The target was a DUF302 domain-containing protein from Chitinophaga.

Target sequence: MKNAYHTLLLDHPFETVTAAAKTAITDNGWLLLHEINPRQILAGHGYHVPNARQLFFFHPSYLYALWQQDAAAVTEAPLKLLIQEMSPQQTCIRYINIDHHFQGYTENISPIVSSIREQQARVLAQVQATFSS

Starting binder sequence: SKKFSKEQKAMLMQFGRMFYEMAKKNPKQFEKFLKNFKQQNKELRKLFGGGKTKKDREFIAFMEETDRLADIAAYGSDEEFEEEMRRIEESS

The two are predicted to dock like this:
Amino acid sequence: MKNAYHTLLLDHPFETVTAAAKTAITDNGWLLLHEINPRQILAGHGYHVPNARQLFFFHPSYLYALWQQDAAAVTEAPLKLLIQEMSPQQTCIRYINIDHHFQGYTENISPIVSSIREQQARVLAQVQATFSS
Amino acid sequence: SKKFSKEQKAMLMQFGRMFYEMAKKNPKQFEKFLKNFKQQNKELRKLFGGGKTKKDREFIAFMEETDRLADIAAYGSDEEFEEEMRRIEESS
Repeated sequence: MKNAYHTLLLDHPFETVTAAAKTAITDNGWLLLHEINPRQILAGHGYHVPNARQLFFFHPSYLYALWQQDAAAVTEAPLKLLIQEMSPQQTCIRYINIDHHFQGYTENISPIVSSIREQQARVLAQVQATFSS
Repeated sequence: SKKFSKEQKAMLMQFGRMFYEMAKKNPKQFEKFLKNFKQQNKELRKLFGGGKTKKDREFIAFMEETDRLADIAAYGSDEEFEEEMRRIEESS
């Protein structure tokens, strides 16, 4: 099994990248279902970690389509981004390798998976574009 | 009228409330969301052969209902939205 996740490194602060990621998710028609702040959770237990944020998102029709074709594949939903502060001016986004995560299910989901991959790519492209213009 | 399964009703109710909250929080962003959300449904519809099977027709009906709920969340009154949510919950 090669990389289950991809990494996008951005030379911008954590809060700015996190805001851009949330905007890109919603702008591209995804529901932002849940947000987890690991630093805040671990601090409540006496542990110190750098800034991070997990963003969970999906689309009701993709969820239903996966369920109909191979209910086990629902295990791989929702999608997530992990945003991690690397330094005050550098942040990375780790995101799911769609093809690796959806391996081992019935071939009937392949067109759905391909569409999910393309739509996740549009989210990442918008994040990159936010910092290129 | 079209009958939704218990599971479909639960999903529609949950997503409808999410659409409503998103539309109230940031109406302008929700309009952008809505455009892309519907486009994704349109593209996904092509994968299911235009409703040739009963299962495909049920999926298409579900997608159309999510589009409709999102439209009412964006452009309808609170009363119109609550009425539509009640209609879905009570559908037989």

All structures and outcomes were computed rather than measured, with each effect drawn from a comparison of predicted interfaces.

The first variant was M63L, in binder helix 3, where the methionine lay against target S61. The mutation was classified as affinity-reducing in the prediction. The leucine still reached target S61, but binder F59 lost touch with that serine. The branched, less flexible side chain may have disturbed its neighbor's fit.

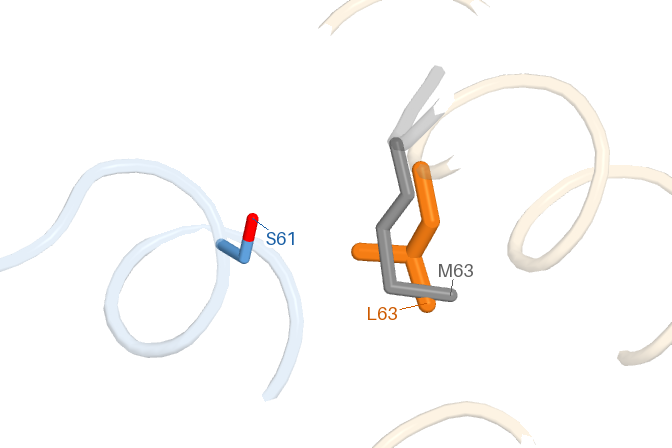
M63L beside target S61, with the old side chain in gray, the new one in orange and target residues in blue. These views use one predicted model apiece and draw its polar contacts as dashes; the text follows the consensus of the predictions, so the two can differ.

F62Y changed the adjacent binder residue, whose ring rested on target P60 and Y64. Against the parent sequence, still the starting design, it likely tied on predicted binding. The tyrosine kept both contacts, while the backbone of binder K55 gained a hydrogen bond to target Q68 and binder M11 left target Y64. The ring seemed to do the work, with no evident gain from the hydroxyl.

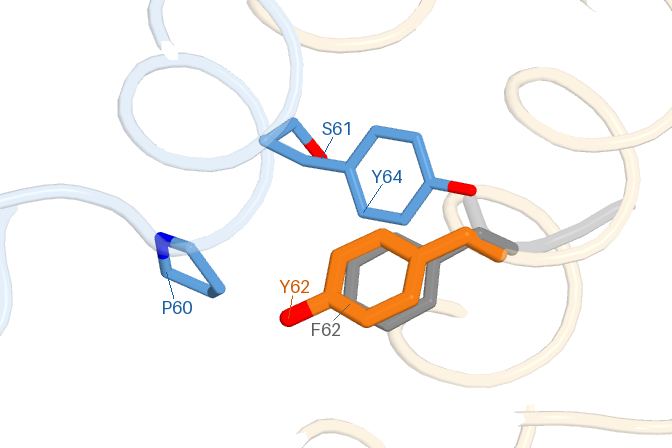
F62Y with target P60, S61 and Y64.

N41M and F59M were tried together. Binder N41, in helix 2, had hydrogen-bonded to target S61, and binder F59, in helix 3, had covered target S61, Y64 and A65. The variant was predicted to bind less tightly than the parent sequence. M41 only grazed target H59 and S61, while M59 kept target Y64 and A65 and traded S61 for Q68. Loosening around the serine was a possible cause, but the two mutations were not separated.

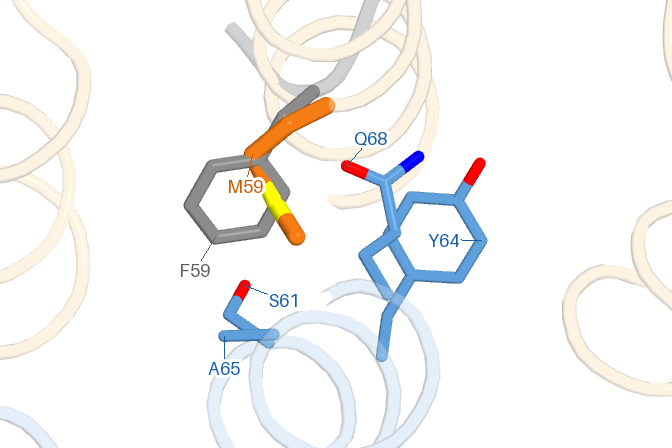
F59M with target S61, Y64, A65 and Q68.

Q40M was paired with D67N. Binder Q40, in helix 2, had hydrogen-bonded to the backbone of target N28 and to H59 and Q119, whereas binder D67, in helix 3, had no stable contact. The pair was classified as affinity-enhancing in the model and became the parent sequence.

The methionine gave up those hydrogen bonds and nestled among target G29, W30, H59, Y62 and Q119, and binder L44 extended its reach to target A65 and I112. A flexible, nonpolar chain plausibly suited this aromatic-lined site, since it costs less to strip of water than an amide. N67 stayed off the interface, but it removed a negative charge, and its share of the gain was unknown.

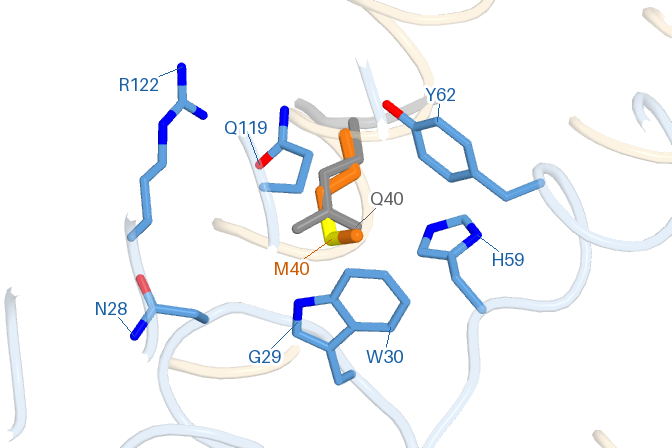
Q40M with target N28, G29, W30, H59, Y62, Q119 and R122.

F48R replaced a ring in binder helix 2 that had leaned on target A65. Against the new parent sequence, the prediction was a likely tie on binding. The arginine hydrogen-bonded to target Q68 instead, and binder L47 slipped away from target I112. The polar gain may have offset the lost nonpolar contact.

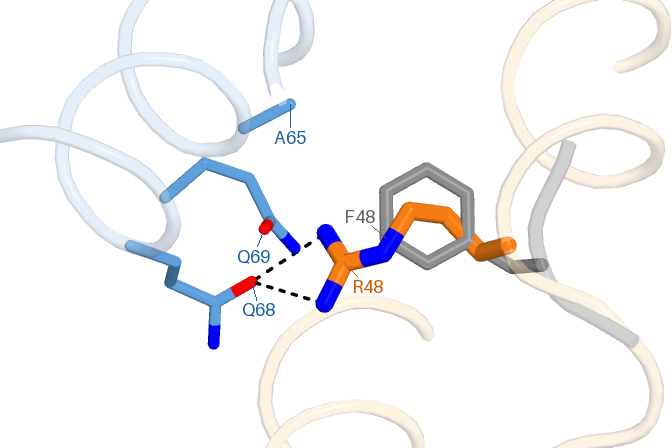
F48R with target A65, Q68 and Q69.

L47F enlarged the neighboring binder residue, which had sat against target P111 and I112. The modelled complex was about as tight as that of the parent sequence. The phenylalanine touched only target P111, so its extra bulk apparently found no further surface to bury.

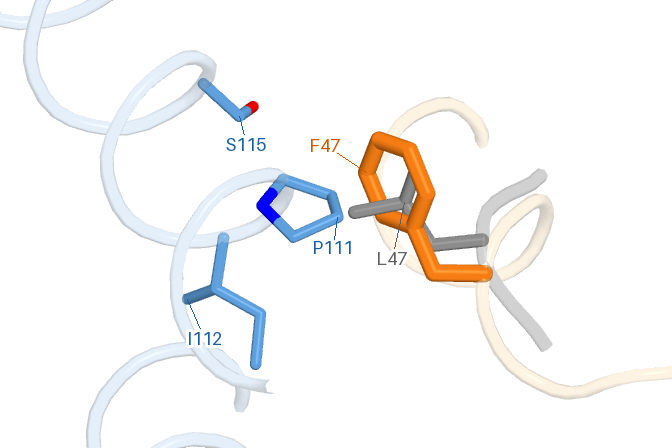
L47F with target P111, I112 and S115.

M11F and N41Y came next. Binder M11, in helix 1, had only brushed target L63, and binder N41 had its hydrogen bond to target S61. The predicted classification was affinity-neutral. F11 made no lasting contact, and Y41 merely skimmed target H59 and S61. Elsewhere, binder F15 and F37 gained contact with target L31, while binder Q8 left target Y64 and binder M18 left target L33. These shifts may have cancelled, and the bond to the serine appeared dispensable in this combination.

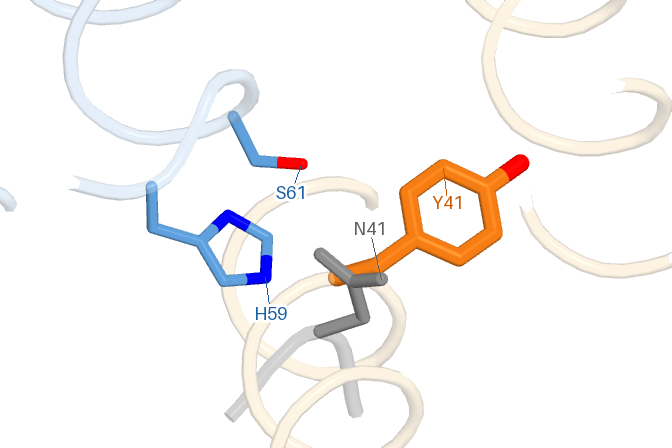
N41Y with target H59 and S61.

K32T shortened a lysine in binder helix 2 that had formed a salt bridge with target D27. It likely tied with the parent sequence on computed binding. The threonine still touched the aspartate, without the charge pairing. Salt bridges open to water often contribute little, which may have been the case here.

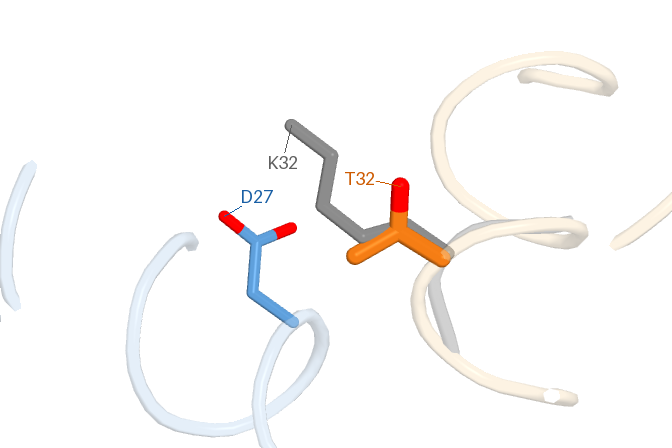
K32T with target D27.

K55E reversed a charge in binder helix 3, at a residue whose backbone hydrogen-bonded to target Q68. The variant was expected to bind about as tightly as the parent sequence. The glutamate kept the same bond, and because that bond came from the main chain, the side chain's charge probably mattered little.

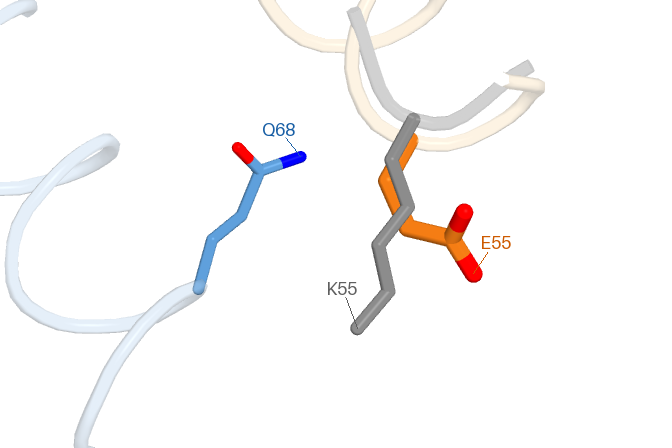
K55E with target Q68.

Q8K altered a glutamine in binder helix 1 that both lay along target Y64 and hydrogen-bonded to it. The mutation was classed as neutral for predicted affinity. The lysine preserved both interactions, presumably because it also offered a flexible stem ending in a hydrogen-bond donor.

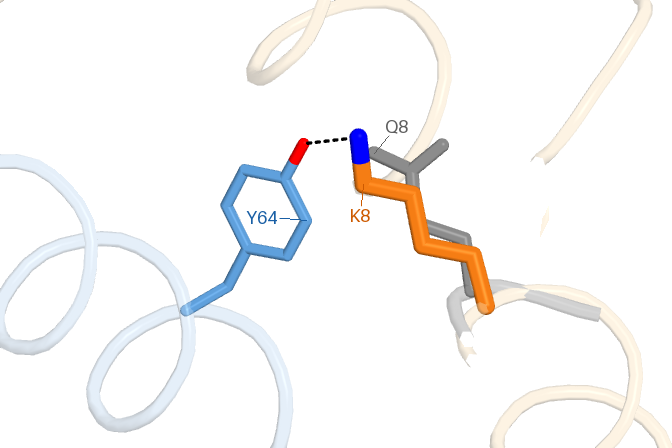
Q8K with target Y64.

F37W enlarged a ring in binder helix 2. The phenylalanine had rested on target H59 and P60, with a backbone hydrogen bond to H59. Against the parent sequence, the variant likely lost on predicted binding. The tryptophan kept the packing and added target L31, but the backbone bond disappeared. Binder Q8 and M18 also left target Y64 and L33, although that had happened in the neutral M11F/N41Y variant too. The likelier explanation was that the larger ring nudged the binder backbone away from the histidine.

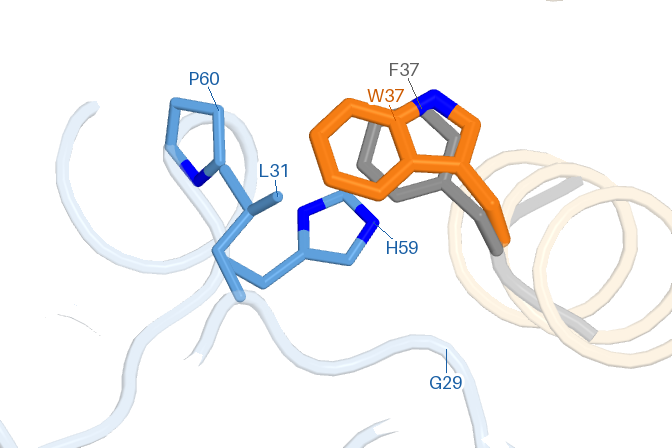
F37W with target G29, L31, H59 and P60.

F33S and F48Q replaced two aromatic residues in binder helix 2. F33 had spread across target T26, G29, W30 and L31, and F48 had touched target A65. The complex was predicted to be less tight than with the parent sequence. S33 was left in faint contact with target T26, D27 and G29, and Q48 scarcely reached target Q68. A new salt bridge from binder E43 to target R122 did not make up the difference. Because position 48 had tolerated arginine, the loss of the broad F33 contact was the stronger suspect, though it was not tested alone.

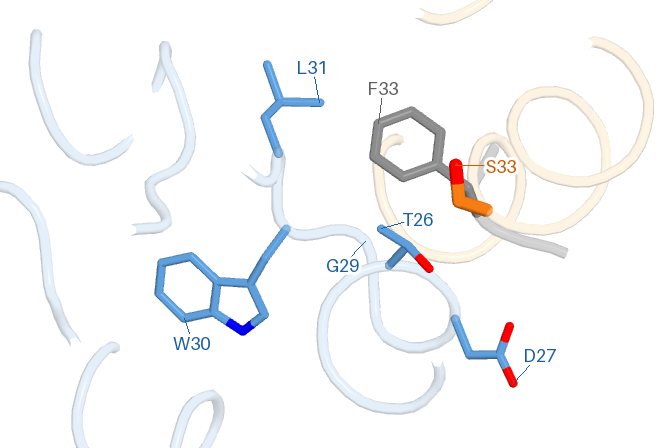
F33S with target T26, D27, G29, W30 and L31.

M40Y revisited the binder methionine set among target G29, W30, H59, Y62 and Q119. Its predicted classification was strongly affinity-reducing. The tyrosine retained target H59, Y62 and Q119 and added hydrogen bonds to Y62, through its backbone, and to R122. However, it lost target G29 and W30, and binder L44 lost target I112. The rigid ring probably could not settle where the methionine had, and the new polar contacts seemed a poor substitute for that fit.

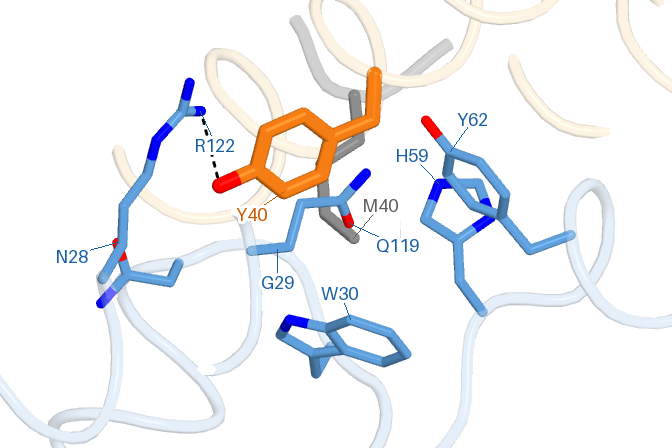
M40Y with target N28, G29, W30, H59, Y62, Q119 and R122.

N41D was combined with L44H in binder helix 2. N41 had bonded to target S61, and L44 had filled the space bordered by target S61, Y62, A65 and I112. The pair likely tied with the parent sequence on modelled binding. D41 kept only a glancing contact with target H59 and S61. The histidine stayed against target S61 and Y62, gave up A65 and I112, and hydrogen-bonded to S115 and the Y62 backbone. Those bonds may have repaid the lost packing, although the effect of each mutation remained unresolved.

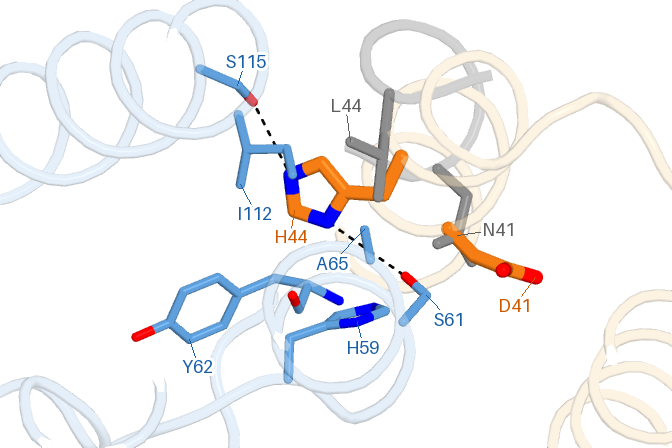
L44H and N41D with target H59, S61, Y62, A65, I112 and S115.

F59L returned to the ring in binder helix 3 that covered target S61, Y64 and A65. The variant was predicted to bind more tightly than the parent sequence, and replaced it. The leucine held target Y64 and A65, while binder F62 took over the contact with target S61. Binder F48 reached target I112, and binder F15 moved from target F58 to L31. A compact, branched side chain may have let its neighbors seat better. Size alone was an uncertain explanation, since methionine was also smaller and had fared worse, albeit alongside N41M and in an earlier parent sequence.

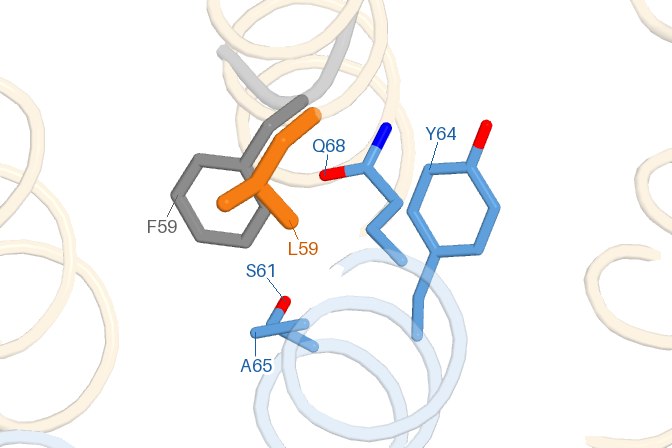
F59L with target S61, Y64, A65 and Q68.

F62I was made in this new parent sequence, where the binder ring spanned target P60, S61 and Y64. It was classified as reducing the computed affinity. The isoleucine had no persistent target contact, and binder Q8, M11 and F15 lost packing against target Y64, L63 and L31, respectively. Given the earlier tie with tyrosine, the position appeared to need the reach and flat face of an aromatic ring.

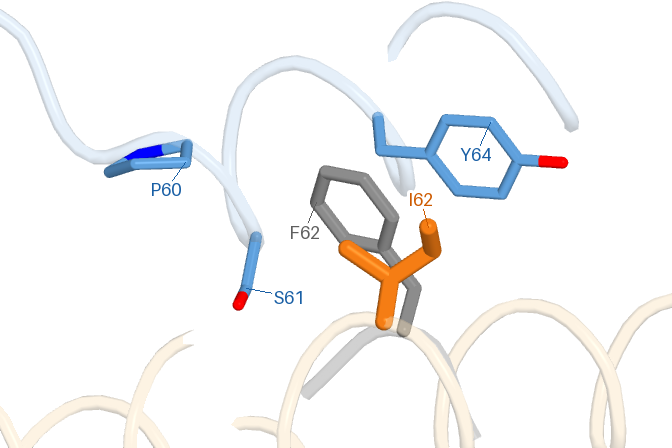
F62I with target P60, S61 and Y64.

F19W changed a residue in binder helix 1 that had pressed against target L31. Against the parent sequence, it likely lost on predicted binding. The tryptophan made only marginal contact with target L31 and P60. Binder M11 also left target L63, and binder K55 lost its bond to the backbone of target Q68. With several binder side chains already gathered around the leucine, there may have been too little room for the larger ring.

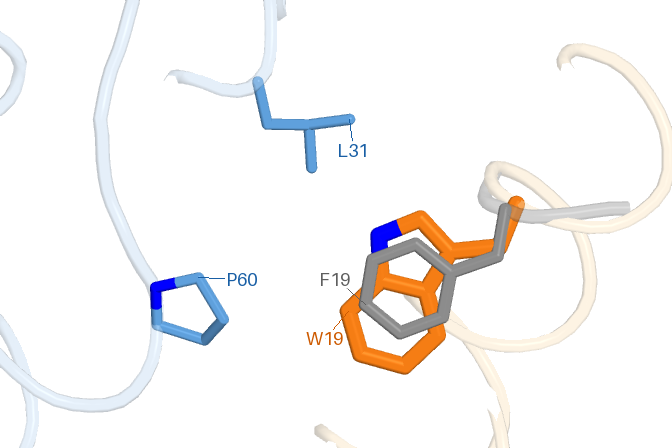
F19W with target L31 and P60.

The best design was the F59L variant, which carried Q40M, F59L and D67N. It was predicted to bind far better than the starting design, and its interface was modelled with confidence.

Final binder sequence: SKKFSKEQKAMLMQFGRMFYEMAKKNPKQFEKFLKNFKQMNKELRKLFGGGKTKKDRELIAFMEETNRLADIAAYGSDEEFEEEMRRIEESS

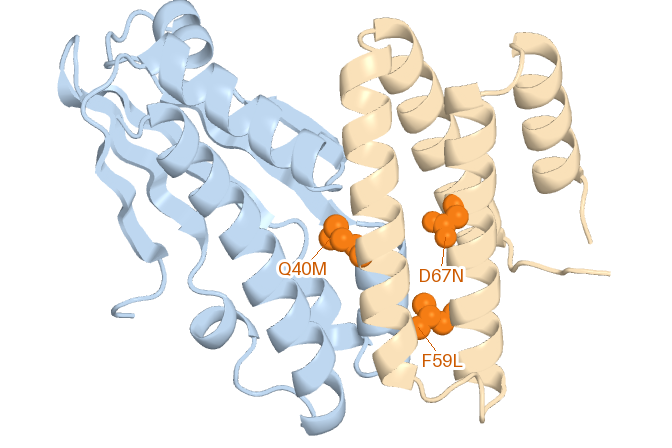
The final complex, with the target in pale blue, the binder in pale orange and the side chains that differ from the start as orange spheres.

Overall, the predictions favored closely fitted nonpolar side chains on this target. Binder F15, M18, F19, M22 and F33 surrounded target L31, and F37 lay against target H59 and P60. Phenylalanine was preferred to tryptophan at binder positions 19 and 37, and probably to serine at 33. At position 40, the best designs had a flexible methionine that reached target G29 and W30 as well as H59 and Y62. Along the target helix bearing P60, S61, Y64 and A65, the favored binder residues were leucine at 59, an aromatic ring at 62 and methionine at 63.

Other binder positions were more forgiving. Positions 8, 32, 48 and 55 accepted changes in charge, 47 accepted a ring, and 11, 41 and 44 tolerated certain paired mutations, all without a predicted gain. The predictions argued against oversized rings at closely fitted positions, above all tyrosine at 40, and against removing the ring at 62. They also gave no reason to trade good packing for additional hydrogen bonds or salt bridges.